# Mutating a minibinder against phenylalanine–tRNA ligase

A tyrosine on a β-strand, part aromatic surface and part hydrogen-bonding group, is the most distinctive residue of this site on phenylalanine–tRNA ligase from Pentapetalae. The target chain may be a single domain of the enzyme, and the binder is a helical miniprotein of 93 residues.

Target sequence: MSDTFSKYPPCLKDTSFWINDSFTENNLCKIVRGVAGDLAEEVVLIDNFTTKKRMTSHCYRITYRSMERSLTDEEINDLQVD

Starting design: SRRRYREDARRIRRAARRVRAGEPGANLGQLRILLNVALDIVRISRFSRRRKARFYREMARYVEEAAEYGGDPEELRRLAAELRRLARELLAQ

Structure prediction before any mutation:
């Protein structure tokens, strides 16, 4: 258990994508934690909607926090692949 | 670190190949998330600009491979072009 609180502020990043019938939140969490490790403090569903064409979109908020330094919004909110 | 870098590259390659193959459950959205998280990690790393650009170009190549065979090729090509632009911008600093 890493219970030492970082003295550095978190950076929040919201990411949205369309889901299909095979999507699971557990798989998403595995992907994010697999790549980001300890830097991904939290992953939370913050919005979802379904269009008239029955396409469903989820929006997740990823909280990044380093134990070693402050992260900047510029570093995290720079160009995204969308 | 180097171990995480290699693991991230393998995850991205596998995800791109699943989109290319049209596997049930694989989708462009999952590939986009994986790419964006990996880019966040590489962006904040202490790697040199050359090494970061190499990672971006490597990811672009995997995405371009997926675009050749199906899925959503226009979107995949746009994603790859964005990655290559990021690599160019890093090297121009």
């Amino acid at each position: 258990m890493s219970d030492t609180f970082s003295k550095y502020p978190p950076c929040l990043k919201d990411t949205s994508f369309w889901i299909n019938d095979s999507f699971t939140e557990n798989n998403l969490c595995k992907i994010v934690r697999g790549v980001a490790g300890d830097l991904a403090e939290e992953v939370v569903l913050i919005d979802n909607f379904t269009t008239k064409k029955r396409m469903t979109s989820h929006c997740y908020r990823i909280t990044y926090r380093s134990m070693e330094r402050s992260l900047t919004d510029e570093e995290i909110n720079d160009l995204q692949v969308d | 670190s180097r171990r995480r870098y290699r693991e991230d590259a393998r995850r991205i390659r596998r995800a791109a190949r699943r989109v290319r193959a049209g596997e049930p459950g694989a989708n462009l959205g999952q590939l986009r998330i994986l790419l964006n998280v990996a880019l966040d990690i590489v962006r904040i790393s202490r790697f040199s600009r050359r090494r970061k650009a190499r990672f971006y170009r490597e990811m672009a190549r995997y995405v371009e491979e997926a675009a050749e065979y199906g899925g959503d090729p226009e979107e995949l090509r746009r994603l790859a072009a964005e990655l290559r632009r990021l690599a160019r911008e890093l090297l121009a600093q």

That tyrosine is Tyr64. The target's site also includes helical Ile31, Val35 and Ile76, and a loop running from Asn77 to Asp82. All structures and outcomes here are predicted, and none is measured.

## Variant 1: I33Y and N36L

Two mutations in binder helix 2, I33Y and N36L, are together predicted to weaken binding. One puts a phenol ring in place of a branched aliphatic group, and the other trades an amide for hydrocarbon. Neither the start nor the variant docks convincingly, so contacts cannot explain the difference. The start remains the best design so far.

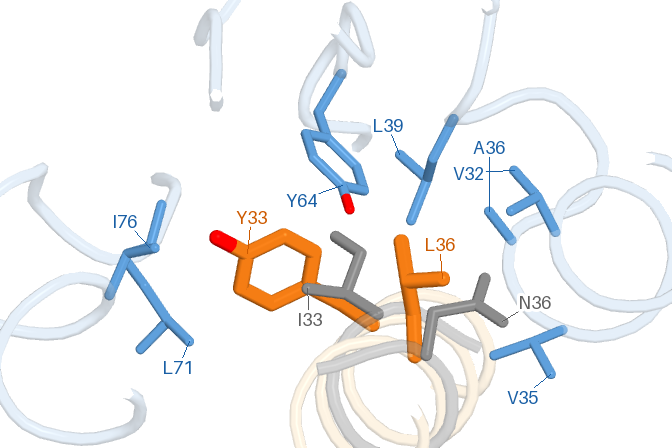
I33Y and N36L near target Val35, Leu39 and Tyr64, with the old binder laid onto the new pose, old side chains gray, new ones orange and target residues blue. Throughout, dashed lines are the polar contacts of just the one model drawn; only those that persist from model to model count as bonds in the text.

## Variant 2: I44T

I44T, farther along helix 2, is inferior by the score and is dropped. Threonine keeps the β-branch but is smaller and more polar. With no reliable placement for either design, the loss cannot be tied to an interaction.

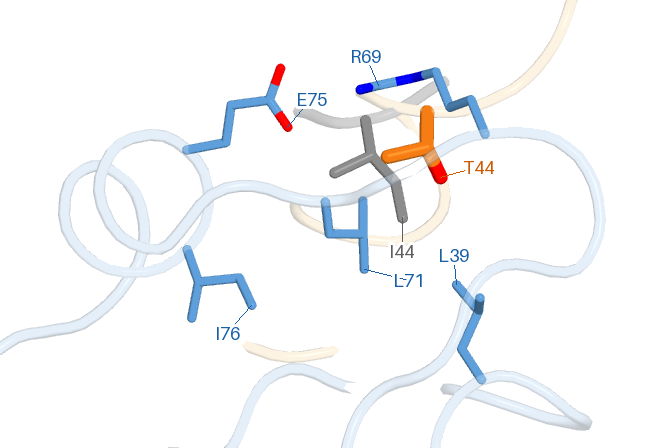
I44T with target Leu39, Arg69, Leu71, Glu75 and Ile76.

## Variant 3: D40V

With D40V in helix 2, the design is far more likely to bind, by the model. The binder now takes a defined position, with its Val40 against target Leu39, Tyr64 and Ile76. A carboxylate would be costly to bury among those side chains, so valine probably helps by removing the charge and supplying a compact nonpolar surface. D40V is carried forward.

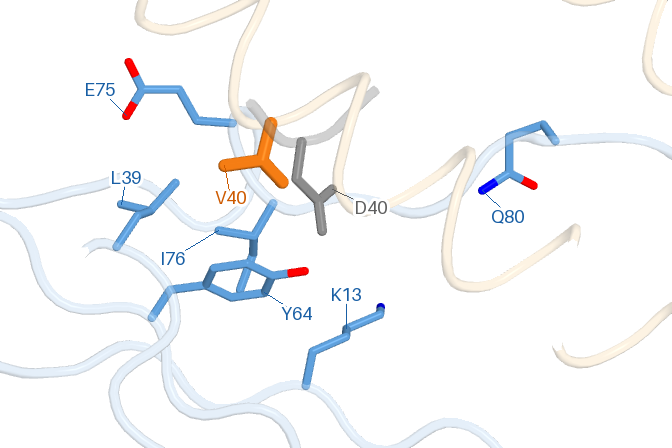
D40V with target residues including Leu39, Tyr64 and Ile76.

## Variant 4: Q30D and L83F

Combining Q30D in helix 2 with L83F in helix 4 is predicted to destabilize the complex greatly. Beforehand, binder Gln30 only grazes the target around Phe17, Phe23 and Ile31, while binder Leu83 rests on target Leu79. Afterward, the docking is unreliable. Either a charge near hydrophobic residues or an oversized ring could be responsible, and neither mutation is kept.

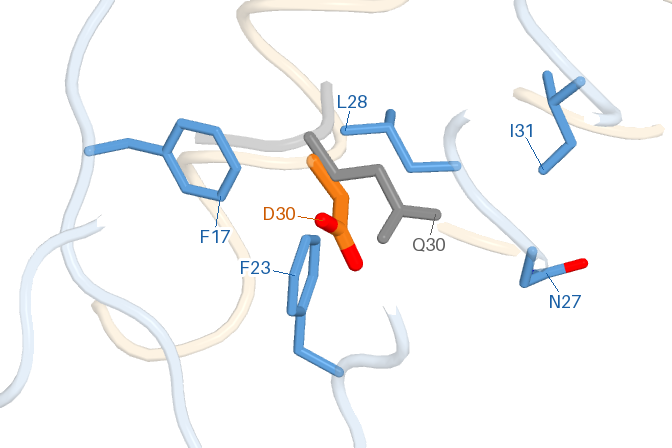
Q30D with target Phe17, Phe23, Asn27, Leu28 and Ile31.

## Variant 5: R32W and I41M

R32W and I41M, both in helix 2, are predicted to strengthen binding. Binder Arg32 merely brushes target Val81, whereas tryptophan spreads across Phe17, Val81 and Asp82. Binder Met41 keeps isoleucine's contacts with target Val35 and Ala36 and also reaches Leu39.

The pose shifts, giving binder Arg43 a salt bridge to target Asp78 and binder Ile44 a backbone hydrogen bond to target Arg69. Binder Ile33 moves from target Thr15 to Ile31, and Val40 loses target Ile76. Broader nonpolar coverage is a plausible reason for the gain, though the credit cannot be divided. Both mutations join D40V.

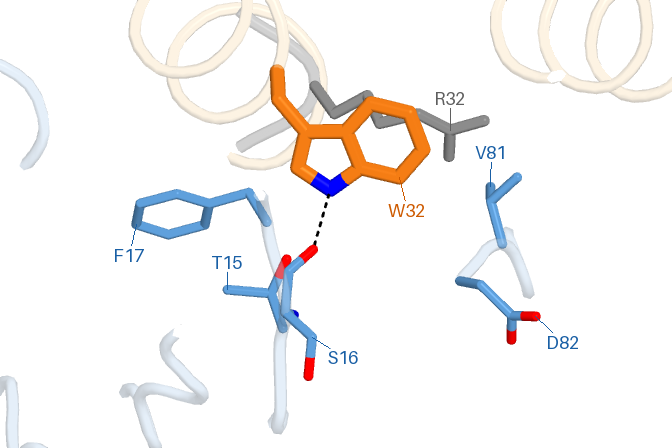
R32W with target Thr15, Ser16, Phe17, Val81 and Asp82.

## Variant 6: R4D and D8L

The variant with R4D in the N-terminal loop and D8L in helix 1 is predicted to bind much more tightly. Binder Arg4 has no consistent partner, but Asp4 hydrogen-bonds to target Val35, backbone to backbone. Its side chain can only influence that bond indirectly. Binder position 8 touches Val35 before and after, and leucine is presumably a better neighbor for valine than aspartate is.

As the binder resettles, its Glu7, Arg11 and Ala26 pick up target Val35, Ile31 and Ile19, respectively. Its Gln30 and Ile33 leave Ile31, and Trp32 leaves Phe17. The pair is retained in the new best design so far.

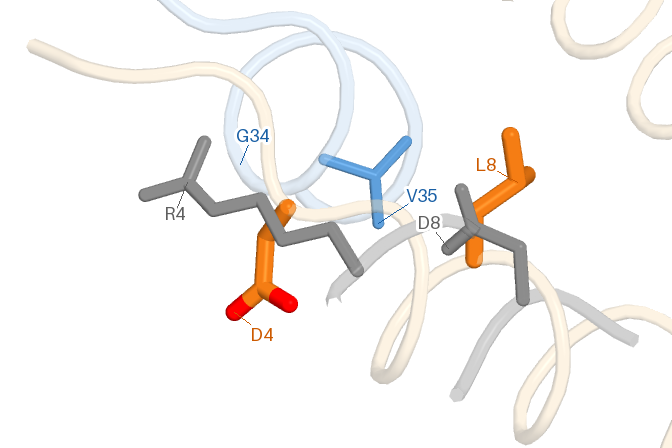
R4D and D8L with target Gly34 and Val35.

## Variant 7: V40Y and E75I

V40Y in helix 2 and E75I in helix 4 make the design far less likely to bind, by the model. Binder Val40 sits against target Tyr64 and Ile76, while binder Glu75 has no lasting contact. The variant has no dependable binding mode. Crowding by the new ring seems likely, although an indirect effect of E75I is possible. Both are discarded.

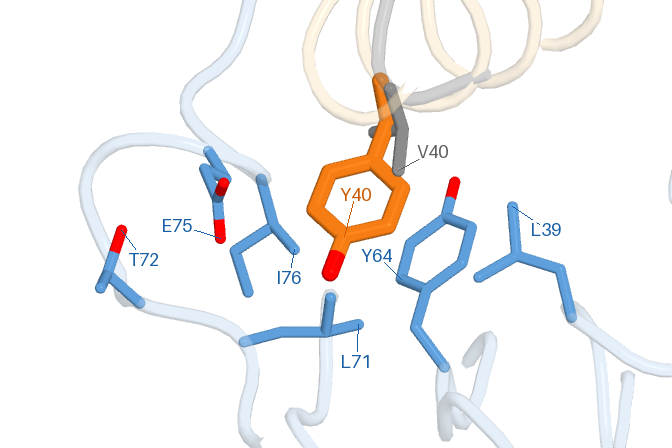
V40Y, with the variant laid onto the earlier design's pose, near target Leu39, Tyr64 and Ile76.

## Variant 8: Q30V and V40W

The helix 2 pair Q30V and V40W is far inferior by the score and is set aside. Binder Gln30 had leaned on target Phe23, and Val40 on Tyr64 and Ile76, but now the binder cannot be placed with confidence. This again suggests limited room at position 40, with the caveat that each aromatic substitution comes with a second mutation.

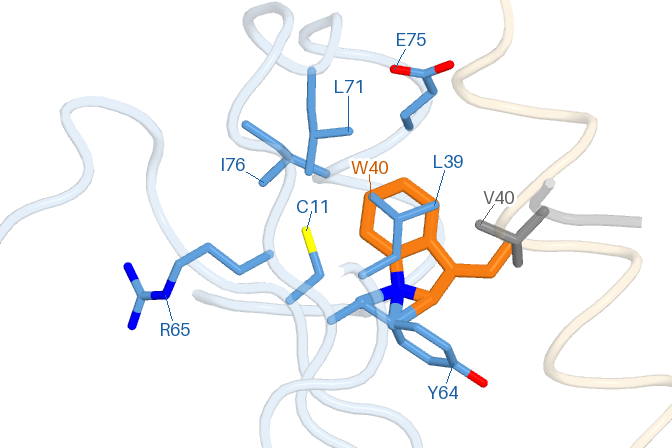
V40W with target residues including Leu39, Tyr64, Leu71 and Ile76.

## Variant 9: A26N

A26N, early in helix 2, is predicted to weaken binding sharply. Binder Ala26 nestles against target Ile19, Asn20 and Phe23, and its backbone hydrogen-bonds to that of Trp18. Asparagine retains Asn20 and Phe23 but loses Ile19, and the backbone bond goes to Ser22 instead. The pose shifts, and binder Glu7 comes off target Val35. Alanine's small size probably permits a close approach whose loss new hydrogen bonds do not repay, and Ala26 stays.

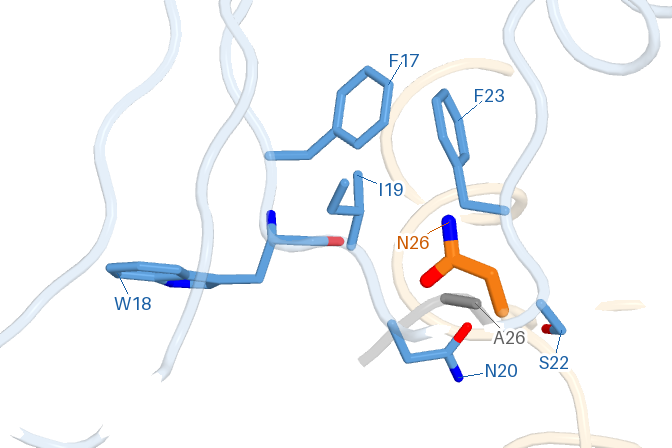
A26N, with the old binder laid onto the new pose, near target Trp18, Ile19, Asn20, Ser22 and Phe23.

## Variant 10: R3Y and N36H

R3Y in the N-terminal loop and N36H in helix 2 are predicted to destabilize the complex substantially. Binder Arg3 touches target Ala36 and forms a salt bridge with Asp38. Tyrosine adds target Leu39 but reduces the bridge to a hydrogen bond. Binder Asn36 hydrogen-bonds to the backbone of target Leu79, whereas histidine bonds to Tyr64 and Asp78 and touches Lys13 and Ile76.

Extra contacts evidently need not mean a better design. The lost charge pair or Leu79 bond may matter more, as may the separation of binder Asp4 and Glu7 from target Val35. Neither mutation is kept.

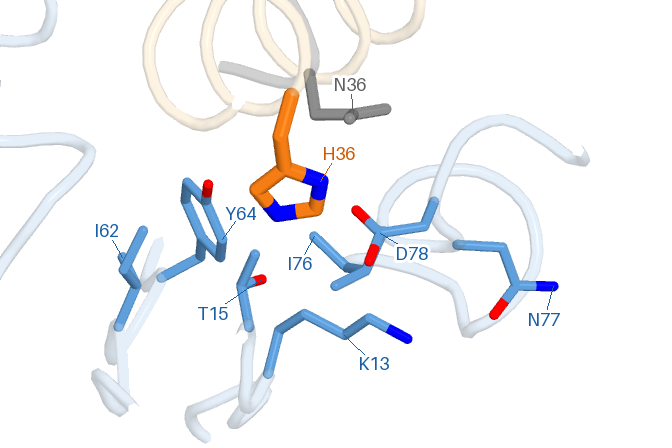
N36H with target residues including Lys13, Tyr64, Ile76 and Asp78.

## Variant 11: Q30N and R43L

With Q30N and R43L in helix 2, the binder is predicted to bind far more weakly. Its shorter Asn30 only skims target Phe23 and Leu28. Binder Arg43 hydrogen-bonds to the backbone of target Glu75 and Asn77, which a leucine side chain cannot do, though it lies against target Glu75 and Leu79. Either loss could contribute, and the pair is dropped.

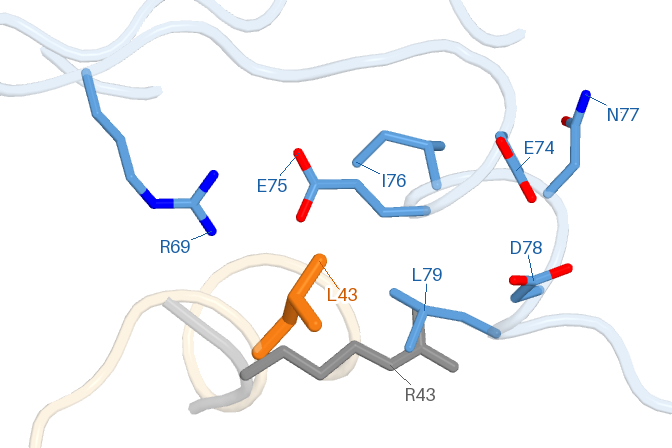
R43L with target residues including Glu75, Asn77 and Leu79.

## Variant 12: R43A and E75L

R43A in helix 2 together with E75L in helix 4 is inferior by the score. Binder Ala43 scarcely reaches target Glu75 and lacks arginine's hydrogen bonds. The binder's own position 75, previously without a steady partner, now meets target Val81 as leucine. That nonpolar contact apparently falls short of covering the loss, and the best design so far is unchanged.

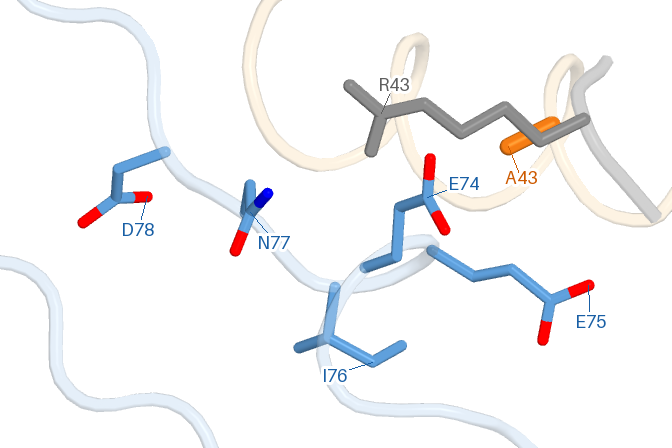
R43A with the target stretch from Glu74 to Asp78.

## Variant 13: R43F

R43F alone leaves the design much less likely to bind, by the model, and is rejected. No trustworthy pose remains. A phenyl ring brings bulk without a hydrogen-bond donor, so it probably cannot stand in for arginine at the backbone of target Glu75 and Asn77.

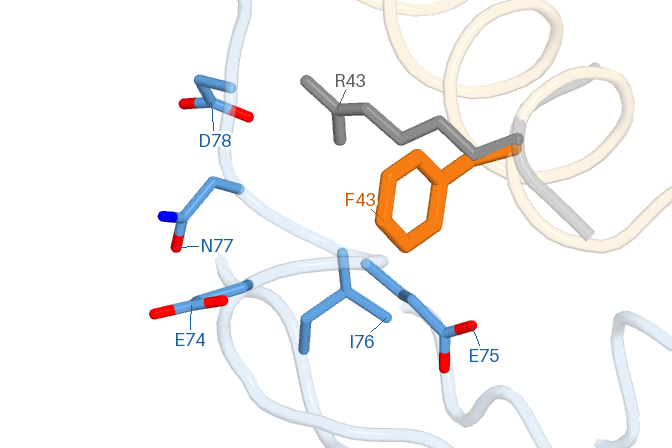
R43F, with the variant laid onto the earlier design's pose, beside target Glu74 through Asp78.

## Variant 14: N36R

N36R in helix 2 is predicted to weaken binding greatly. Binder Asn36 lies on target Asp78 and bonds to the Leu79 backbone. Arginine instead reaches target Thr15 and forms a salt bridge with Asp82, while binder Trp32 loses Asp78. The short amide's fit to this loop seems worth more than a new charge pair, and Asn36 remains.

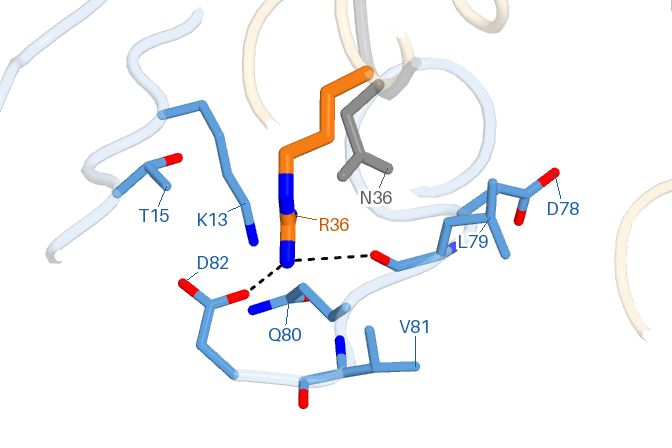
N36R with target residues including Thr15, Asp78, Leu79 and Asp82.

## Variant 15: R43A

On its own, R43A is far inferior by the score and is not adopted. Alanine touches target Leu79, but the backbone hydrogen bonds disappear, and binder Trp32 and Asn36 both lose their packing with target Asp78. The milder decline in variant 12 suggests that E75L partly compensates there, perhaps through target Val81.

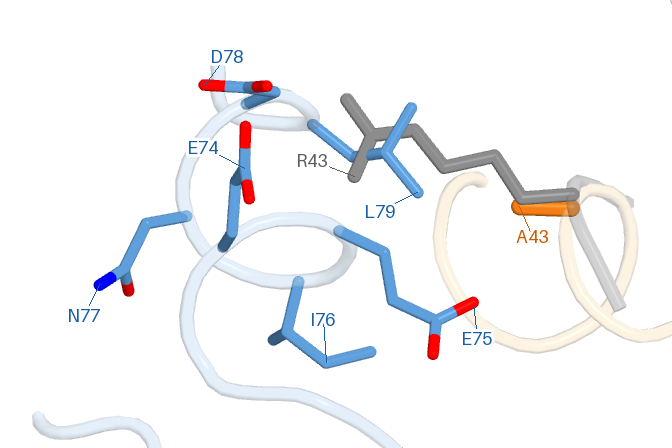
R43A with the target stretch from Glu74 to Leu79.

## Variant 16: R43Y

R43Y is predicted to destabilize the complex, so arginine stays. Tyrosine lies against target Glu75 and Leu79 and hydrogen-bonds to Glu75, but the bond to Asn77 is gone. Its hydroxyl may recover part of arginine's polar role, which would explain why the penalty is smaller than for phenylalanine.

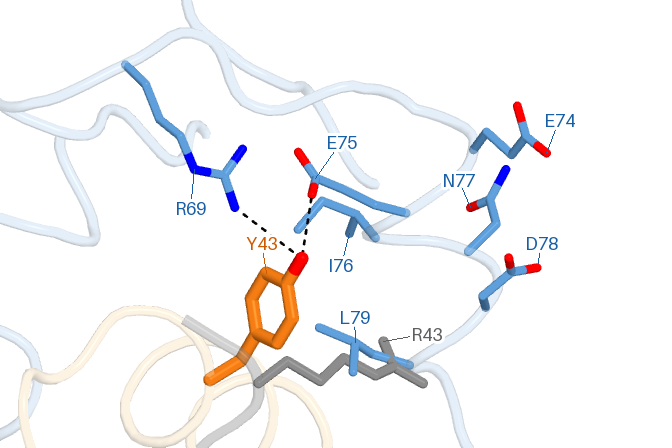
R43Y with target residues including Glu75, Asn77, Asp78 and Leu79.

## The resulting design and what the target wants

The best design overall is variant 6, carrying R4D, D8L, R32W, D40V and I41M. It is far superior to the start by the score, and its interface is confidently predicted.

Final design: SRRDYRELARRIRRAARRVRAGEPGANLGQLWILLNVALVMVRISRFSRRRKARFYREMARYVEEAAEYGGDPEELRRLAAELRRLARELLAQ

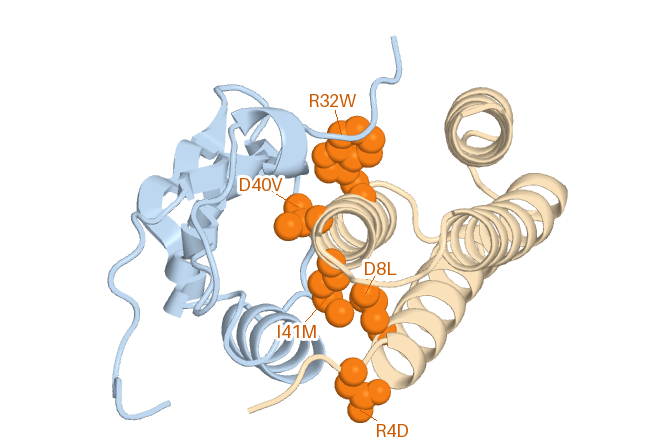
The whole final complex, with the target pale blue, the binder pale orange and side chains that differ from the start as orange spheres.

The predictions favor an interface built on binder helix 2, with a compact nonpolar residue at position 40 facing target Tyr64 and Ile76. Tryptophan at 32 against the target's Asp78–Val81 loop and methionine at 41 against its Val35 and Ala36 are favored as a pair. So are binder Asp4 and Leu8 beside target Val35. Helix 4 adds packing around target Leu79 and Val81.

They also favor residues that engage the target's backbone: a small alanine at 26 near Trp18, asparagine at 36 for Leu79, and arginine at 43 for Glu75 and Asn77. They disfavor aspartate at 40, asparagine at 26, arginine at 36 and every tested replacement of Arg43. On less direct evidence from paired mutations, large rings at 40 and changes to binder Gln30 or Arg3 are also best avoided.